Maturing an antibody Fv against sirohydrochlorin ferrochelatase

The target is sirohydrochlorin ferrochelatase from Gammaproteobacteria.

Target sequence: MKSLLLVAHGSRRAESNIEIATLAARLADKASGEYDIVEHAFLELADPLIPDGIERCIAKGATSVQVIPYFLARGTHVADDIPEQVAIKQAEYPDMDIRITRYLGTSDEMVDVLLTLAR

Starting antibody, with each chain (HC and LC) numbered sequentially from its first residue: VH: EVQLVESGGGLVQPGGSLRLSCAASGFSPSVNGYHWVRQAPGKGLEWVASINIKDGSTSYADSVKGRFTISADTSKNTAYLQMNSLRAEDTAVYYCARGIGRVLLYWGQGTLVTVSS VL: DIQMTQSPSSLSASVGDRVTITCRASQSIFNRLAWYQQKPGKAPKLLIYSALSRFSGVPSRFSGSRSGTDFTLTISSLQPEDFATYYCQQTLSSPVTFGQGTKVEIK

A model of the two together, with the target as the first chain:
């Protein structure tokens, strides 16, 4: 079974974390038929943390996990923190296919999205 | 199956040298660090040195800077600790550990270094 | 440098007891903390990383918690094989630093 894990920074503002959870649910609906499992996780400040998010995918029967960084720019979180936490989980499950996709800000569609918002 | 095996410990006089080896097998490429941690008899854990095999960067405890050198040969899956100008306070069990960042995921059995006249 | 202060230095407890070990960082380390178990004559092994996450193969009776710079390792029901010395370690920066250790003895 294939899984997606949407990863955001996390916030002390509960509304922000609910927005991420809602986005993950919408992603699950859209991805139906291609991905069997869609979860979300946070780097800091909110549950579940990234290691727990990966464990939830595995517990639901995932044979692969793709981690999608919901970040607009390459900072230390995208460059260092997320890869480190994913790498520890990969070491715990050496036969699991755990990958990190390009982060959101590198999407080829981003310019079109921005223009859509401006119109 | 992961394995870490340290070797090269022994008895040496003050001012002498030893080279420790840490042979690794079965590790995921995501495990990018080798670390040496020592424990003097009846004492706690003391970090000694680290190397990141992805970029070759190294770091050392102040107590060993200038005397010890950590290195790795990725083709042999082996890390080394060259210990020069040894002192009595260097007497300890030396553990090799493999880690990601500074999290020490897997530890070897240790090799004893005794520095005594 | 970041100092890690562990307490107590030792404790005695009976099988089935709840055991709590604390570790305080001298400055903020966020969740960058690991716990290790070392049995007599053996190498340490990783129990907890990122303050809260159990490493593979670690029994569920081991758990971690964090409040600010205070960290706790809890053994919910002590077993005979849990007789060991426990160390905390900050994973944030060099120099890598450990707590002094807590020896847990079975009564």

Nothing here was tested in the laboratory: the structures and all effects on binding are a model's predictions.

The first mutant carries F55S/S56I in LC, two neighbors in CDR-L2. In the starting antibody, Phe55 rests against the target's Glu92, while Ser56 touches the same glutamate and hydrogen-bonds to it through its own backbone. Predicted binding is about unchanged, so the starting antibody remains the running best. Ser55 hardly reaches Glu92, but Ile56 keeps the backbone hydrogen bond and adds contact with the target's Tyr93. The larger side chain at 56 may offset the smaller one at 55.

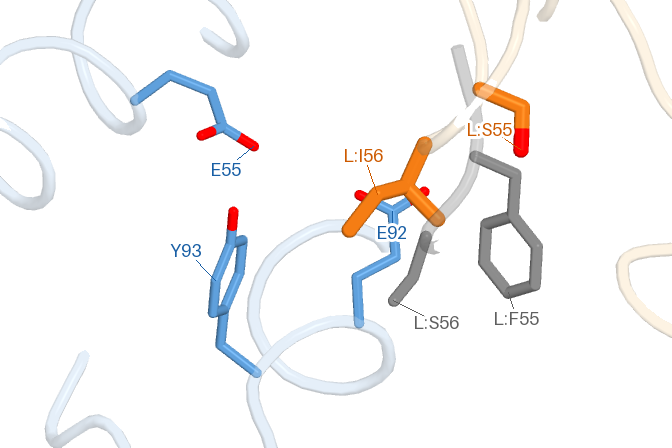
LC substitutions F55S/S56I beside target residues Glu55, Glu92 and Tyr93, with the old side chains in gray, the new ones in orange and the target in blue. In every panel, a dashed line is a polar contact in that particular model; some don't hold up in repeat predictions, and the text doesn't count them.

The next mutant combines L105W in HC with Y49W in LC. Leu105, in CDR-H3, only grazes the target's Ile88 and Ala91. Tyr49, a framework residue, lies against Pro51, Ile88 and Glu92 of the target and hydrogen-bonds to Lys89 and Glu92. Predicted binding is strongly reduced, and the running best stands. The model finds no reliable placement for either tryptophan. Their bulk may be hard to accommodate, though the pair doesn't show which one matters more.

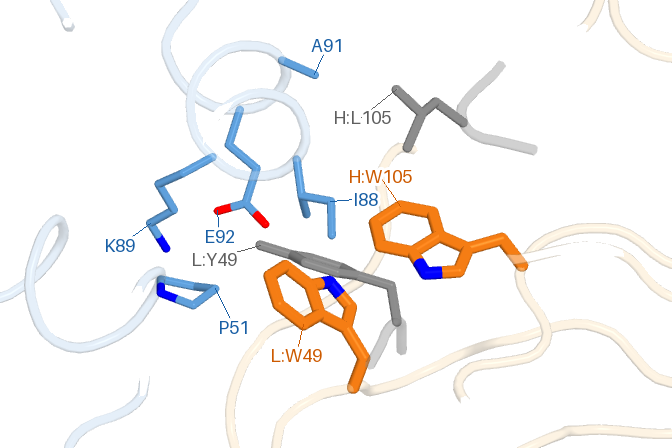
HC substitution L105W and LC substitution Y49W near target residues Pro51, Ile88, Lys89, Ala91 and Glu92.

A single substitution follows: S28N in HC. Ser28 sits in CDR-H1 and makes only slight contact with the target's Gln90. Predicted binding is about unchanged, and the running best is kept. Asn28 now lies against the target's Ala91, a contact that seems to add little by itself.

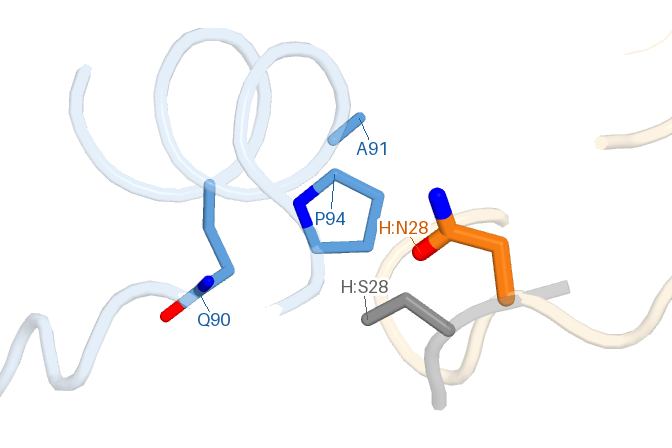
HC substitution S28N near target residues Gln90, Ala91 and Pro94.

Position 28 changes again in a triple mutant, S28K in HC with Y49F/S56V in LC. The residues being replaced are the lightly engaged Ser28, the well-buried Tyr49 with its hydrogen bonds to the target's Lys89 and Glu92, and Ser56 with its backbone hydrogen bond to Glu92. Predicted binding drops sharply, so the running best does not move. None of the three new side chains is placed with confidence. Phenylalanine lacks tyrosine's hydroxyl and cannot replace its side-chain hydrogen bonds, which may contribute, but the three effects cannot be separated.

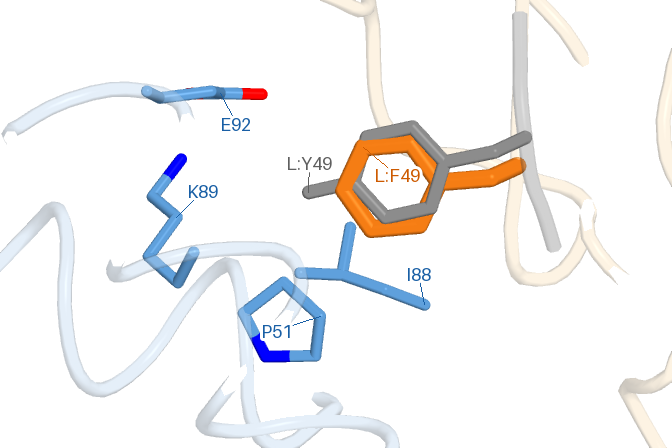
LC substitution Y49F near target residues Pro51, Ile88, Lys89 and Glu92.

L105F in HC is tried alone. Leu105 still makes only light contact with the target's Ile88 and Ala91. Even so, predicted binding is strongly reduced, and the running best is retained. The model gives no dependable position for Phe105. Since this is the only substitution, the loss belongs to it; a flat aromatic ring probably suits this spot less well than leucine's compact, branched side chain.

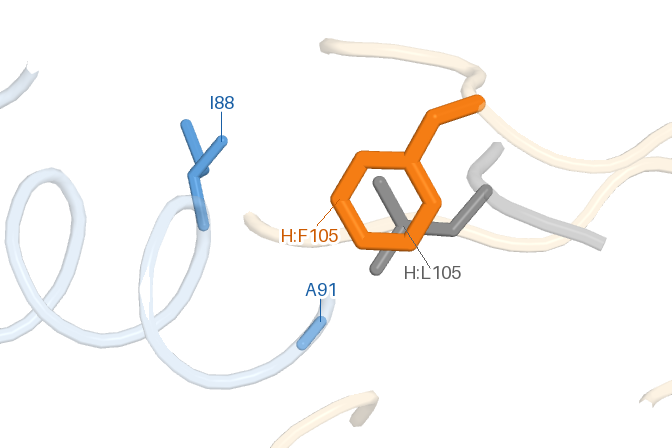
HC substitution L105F near target residues Ile88 and Ala91.

Next comes I100V in HC, also in CDR-H3. Ile100 sits against the target's Glu84, Ala87 and Ile88. Removing one methylene group leaves predicted binding improved, and this mutant becomes the running best. Val100 touches the same three residues, and HC Ser30 now also contacts the target's Gln90. The slightly smaller side chain may simply fit better, since the direct contacts at position 100 are otherwise alike.

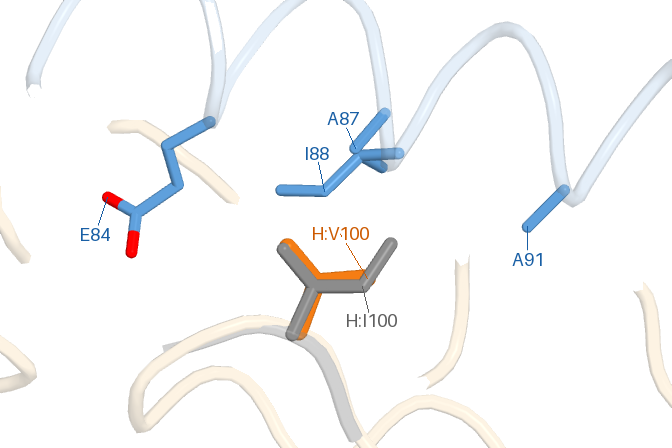
HC substitution I100V near target residues Glu84, Ala87, Ile88 and Ala91.

On this background, a mutant combines L105M in HC with S53G/F55I in LC. Leu105 now sits against the target's Ile88, LC Ser53 against Pro51, and LC Phe55 against Glu92. Predicted binding is strongly reduced, and the running best holds. Met105 touches both Ile88 and Ala91, and Ile55 still reaches Glu92, but Gly53 loses its contact and LC Ser56 no longer lies against Glu92. These modest losses do not fully explain so large a drop.

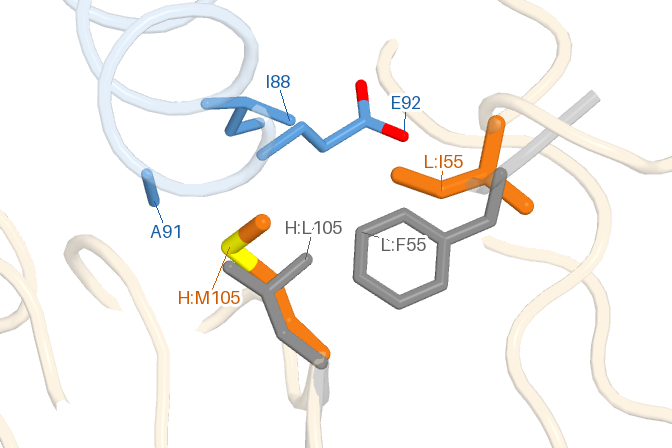
HC substitution L105M and LC substitution F55I near target residues Ile88, Ala91 and Glu92.

Another triple mutant carries S30H/Y106T in HC and R54K in LC. Ser30, in CDR-H1, touches the target's Ala87 and Gln90, and its side chain hydrogen-bonds to the backbone of Ala87. Tyr106 brushes Ala91, and LC Arg54 brushes Glu92. Predicted binding is reduced, and the running best remains. His30 still touches Ala87 and Gln90 but without the hydrogen bond, Thr106 has no lasting contact, and HC Leu105 loses its hold on Ile88. Lys54 behaves much like the arginine. The missing hydrogen bond is a plausible part of the cost, not a proven one.

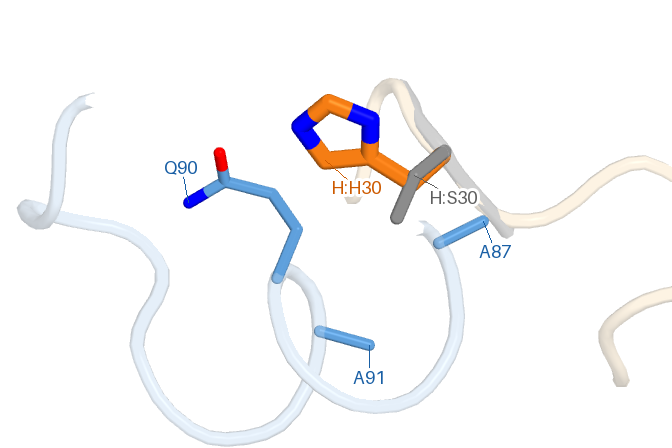
HC substitution S30H near target residues Ala87, Gln90 and Ala91.

R32Y/Y49H in LC alters two residues with polar roles. Arg32, in CDR-L1, forms salt bridges with the target's Asp81 and Glu84. Tyr49 lies against Pro51 and Ile88 and hydrogen-bonds to Glu92. Predicted binding is strongly reduced, leaving the running best in place. Tyr32 hydrogen-bonds to Asp81 but has no positive charge to pair with the acids, while His49 keeps its neighbors and loses the bond to Glu92. The lost charge pairing likely matters, although both changes may share the blame.

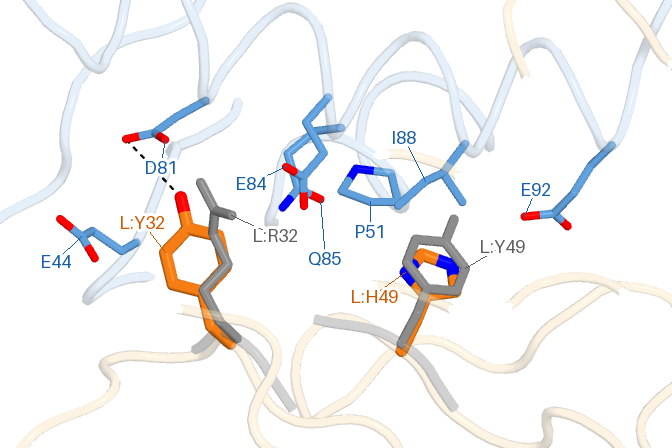
LC substitutions R32Y/Y49H near target residues Glu44, Pro51, Asp81, Glu84, Gln85, Ile88 and Glu92.

V100T in HC tests position 100 alone. Val100 contacts the target's Glu84, Ala87 and Ile88, and threonine is almost the same size. Predicted binding is nevertheless strongly reduced, so Val100 stays in the running best. Thr100 still touches Ala87 and Ile88 but not Glu84. With size nearly constant, the likely reason is polarity: a hydroxyl replaces a methyl group at a largely greasy contact.

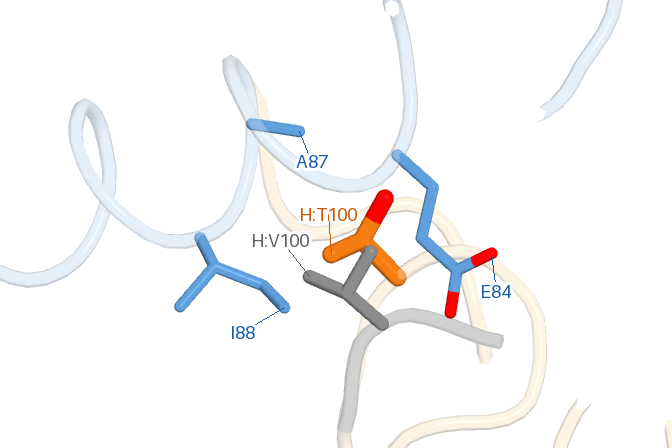
HC substitution V100T near target residues Glu84, Ala87 and Ile88.

The triple mutant S28N/S30G/V103I lies entirely in HC. Ser28 grazes the target's Gln90 and Ala91, Ser30 makes its hydrogen bond to the backbone of Ala87, and Val103 in CDR-H3 sits against Ile88. Predicted binding is reduced, and the running best is unchanged. Asn28 touches Ala91, but Gly30 has little contact left and Ile103 sits more loosely on Ile88. LC Leu52 and Ser53 also lose their contacts with Leu49 and Pro51. Glycine has no side chain to make the hydrogen bond, which may explain part of the loss.

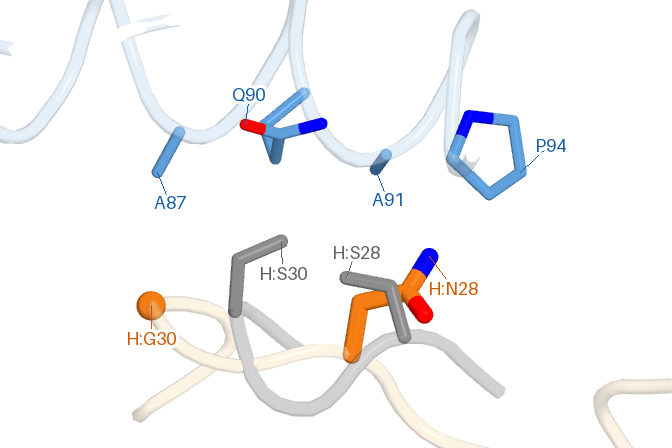
HC substitutions S28N/S30G near target residues Ala87, Gln90, Ala91 and Pro94.

V100L in HC is then paired with L52G in LC. Val100 has its usual contacts with the target's Glu84, Ala87 and Ile88, while LC Leu52 in CDR-L2 covers Leu49. Predicted binding is strongly reduced, and the running best persists. Neither new residue is placed reliably. Leucine may be too large at 100, and glycine removes the greasy side chain at 52; the pairing hides their separate shares.

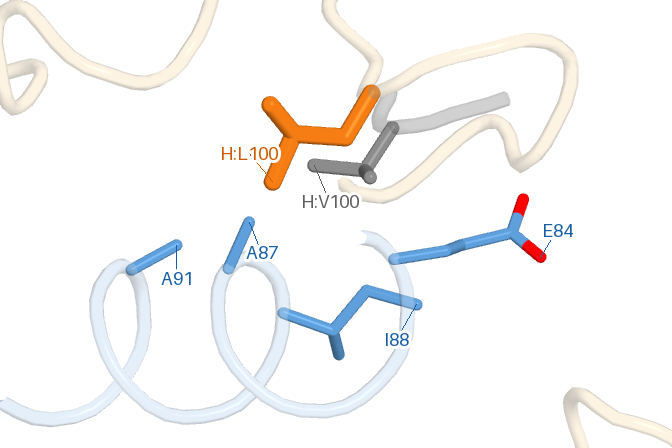
HC substitution V100L near target residues Glu84, Ala87, Ile88 and Ala91.

The next mutant joins S28N/P29E in HC with L92S in LC. Ser28 makes slight contact with the target's Gln90 and Ala91; Pro29 and LC Leu92 have no lasting contact with it. Predicted binding is improved, and the mutant becomes the running best. The side chain of Asn28 hydrogen-bonds to the backbone of Gln90 and touches Pro94. HC Ser30 gains a hydrogen bond to the backbone of Ala91, and LC Phe30 settles against Leu43 and Asp81. Glu29 and Ser92 still do not touch the target. Asparagine's polar side chain suits exposed backbone, but S28N alone made no difference earlier, so the gain belongs to the set.

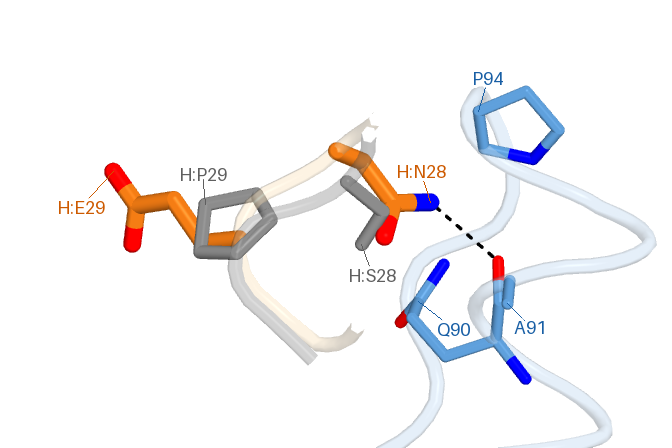
HC substitutions S28N/P29E near target residues Gln90, Ala91 and Pro94.

Y49E/L52V in LC comes next. Tyr49 lies against the target's Pro51 and Ile88, and Leu52 against Leu49. Predicted binding is strongly reduced, and the running best is not replaced. The model cannot settle either new side chain. Glutamate puts a negative charge where an aromatic ring met greasy residues, a likely problem, while the effect of the shorter Val52 remains unclear.

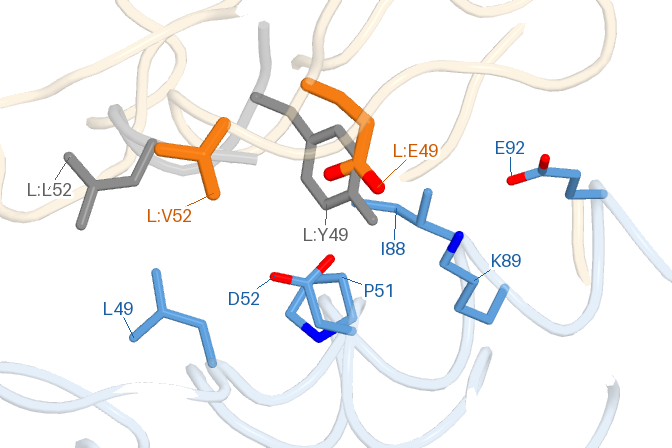
LC substitutions Y49E/L52V near target residues Leu49, Pro51, Asp52, Ile88, Lys89 and Glu92.

N28D/S30F in HC revisits CDR-H1. Asn28 hydrogen-bonds to the backbone of the target's Gln90 and touches Pro94; Ser30 hydrogen-bonds to the backbone of Ala87 and Ala91 and touches Ala87 and Gln90. Predicted binding is strongly reduced, and the running best survives. Asp28 keeps only Pro94 and Phe30 only Gln90, so all three hydrogen bonds vanish. Phenylalanine's side chain cannot form the ones serine made, which probably contributes.

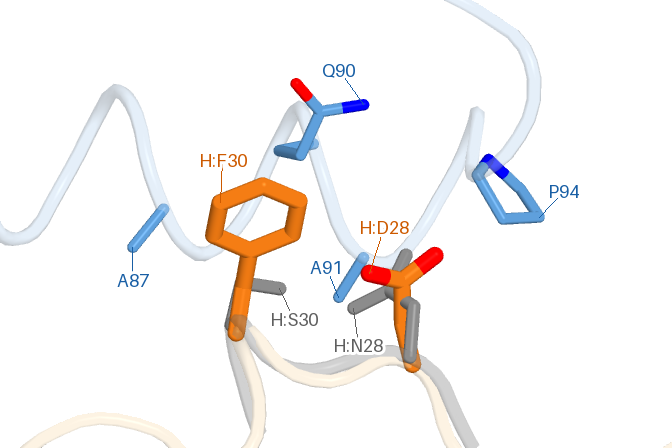
HC substitutions N28D/S30F near target residues Ala87, Gln90, Ala91 and Pro94.

G101R in HC is combined with S56N in LC. Gly101, in CDR-H3, just meets the target's Glu84, while LC Ser56 touches Glu92 and holds it through a backbone hydrogen bond. Predicted binding is improved, and this mutant is the new running best. Arg101 forms salt bridges with Asp80 and Glu84, and HC Val103 now touches Glu84 as well. Asn56 keeps the contacts serine had. Opposite charges make Arg101 the likelier source of the gain, though the two substitutions are not tested apart.

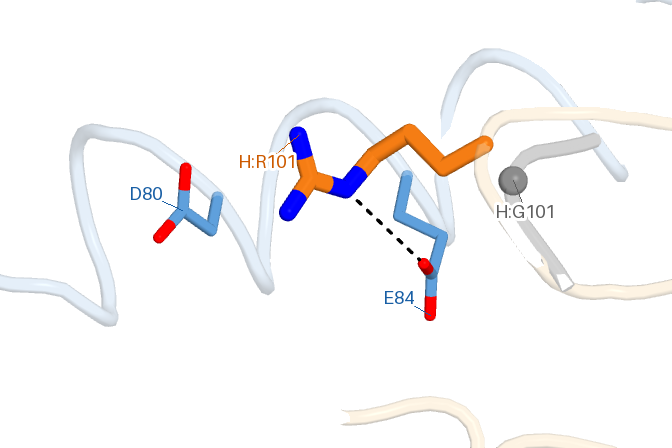
HC substitution G101R near target residues Asp80 and Glu84.

This is the best design overall, with predicted binding strongly improved over the starting antibody. It carries S28N/P29E/I100V/G101R in HC and S56N/L92S in LC: VH: EVQLVESGGGLVQPGGSLRLSCAASGFNESVNGYHWVRQAPGKGLEWVASINIKDGSTSYADSVKGRFTISADTSKNTAYLQMNSLRAEDTAVYYCARGVRRVLLYWGQGTLVTVSS VL: DIQMTQSPSSLSASVGDRVTITCRASQSIFNRLAWYQQKPGKAPKLLIYSALSRFNGVPSRFSGSRSGTDFTLTISSLQPEDFATYYCQQTSSSPVTFGQGTKVEIK

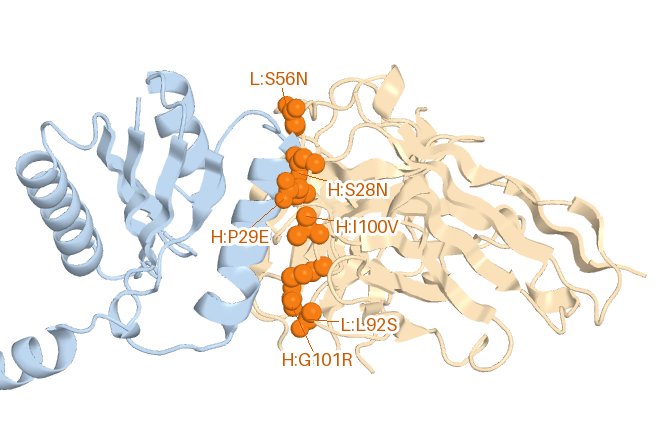
The whole final complex, with the target in pale blue, the binder in pale orange and the side chains that differ from the start as orange spheres.

Taken together, the predictions favor a binder that matches a greasy patch ringed by acids. At the center, around the target's Ala87 and Ile88, HC position 100 wants a compact, greasy side chain: valine does better than isoleucine, and threonine alone costs a great deal. HC 105 favors leucine. Phenylalanine fails there by itself, and tryptophan and methionine appear only in mutants that do poorly.

Around that patch, positive charge is favored. HC Arg101 faces Asp80 and Glu84, and LC Arg32 pairs with Asp81, though neither is tested in isolation. In CDR-H1, small polar side chains that reach the target's backbone look best: Ser30, whose replacement by histidine, glycine or phenylalanine always accompanies a loss, and Asn28, which helps only in company.

In LC, Tyr49 is best left alone, since tryptophan, phenylalanine, histidine and glutamate all coincide with large losses, always alongside other changes. Leu52, over the target's Leu49, also looks worth keeping, with the same caution. Position 56 is more forgiving, perhaps because its hydrogen bond to Glu92 comes from the backbone. What the predictions advise against is bulk at HC 100 or 105, polarity at HC 100, and the loss of positive charge facing the acids.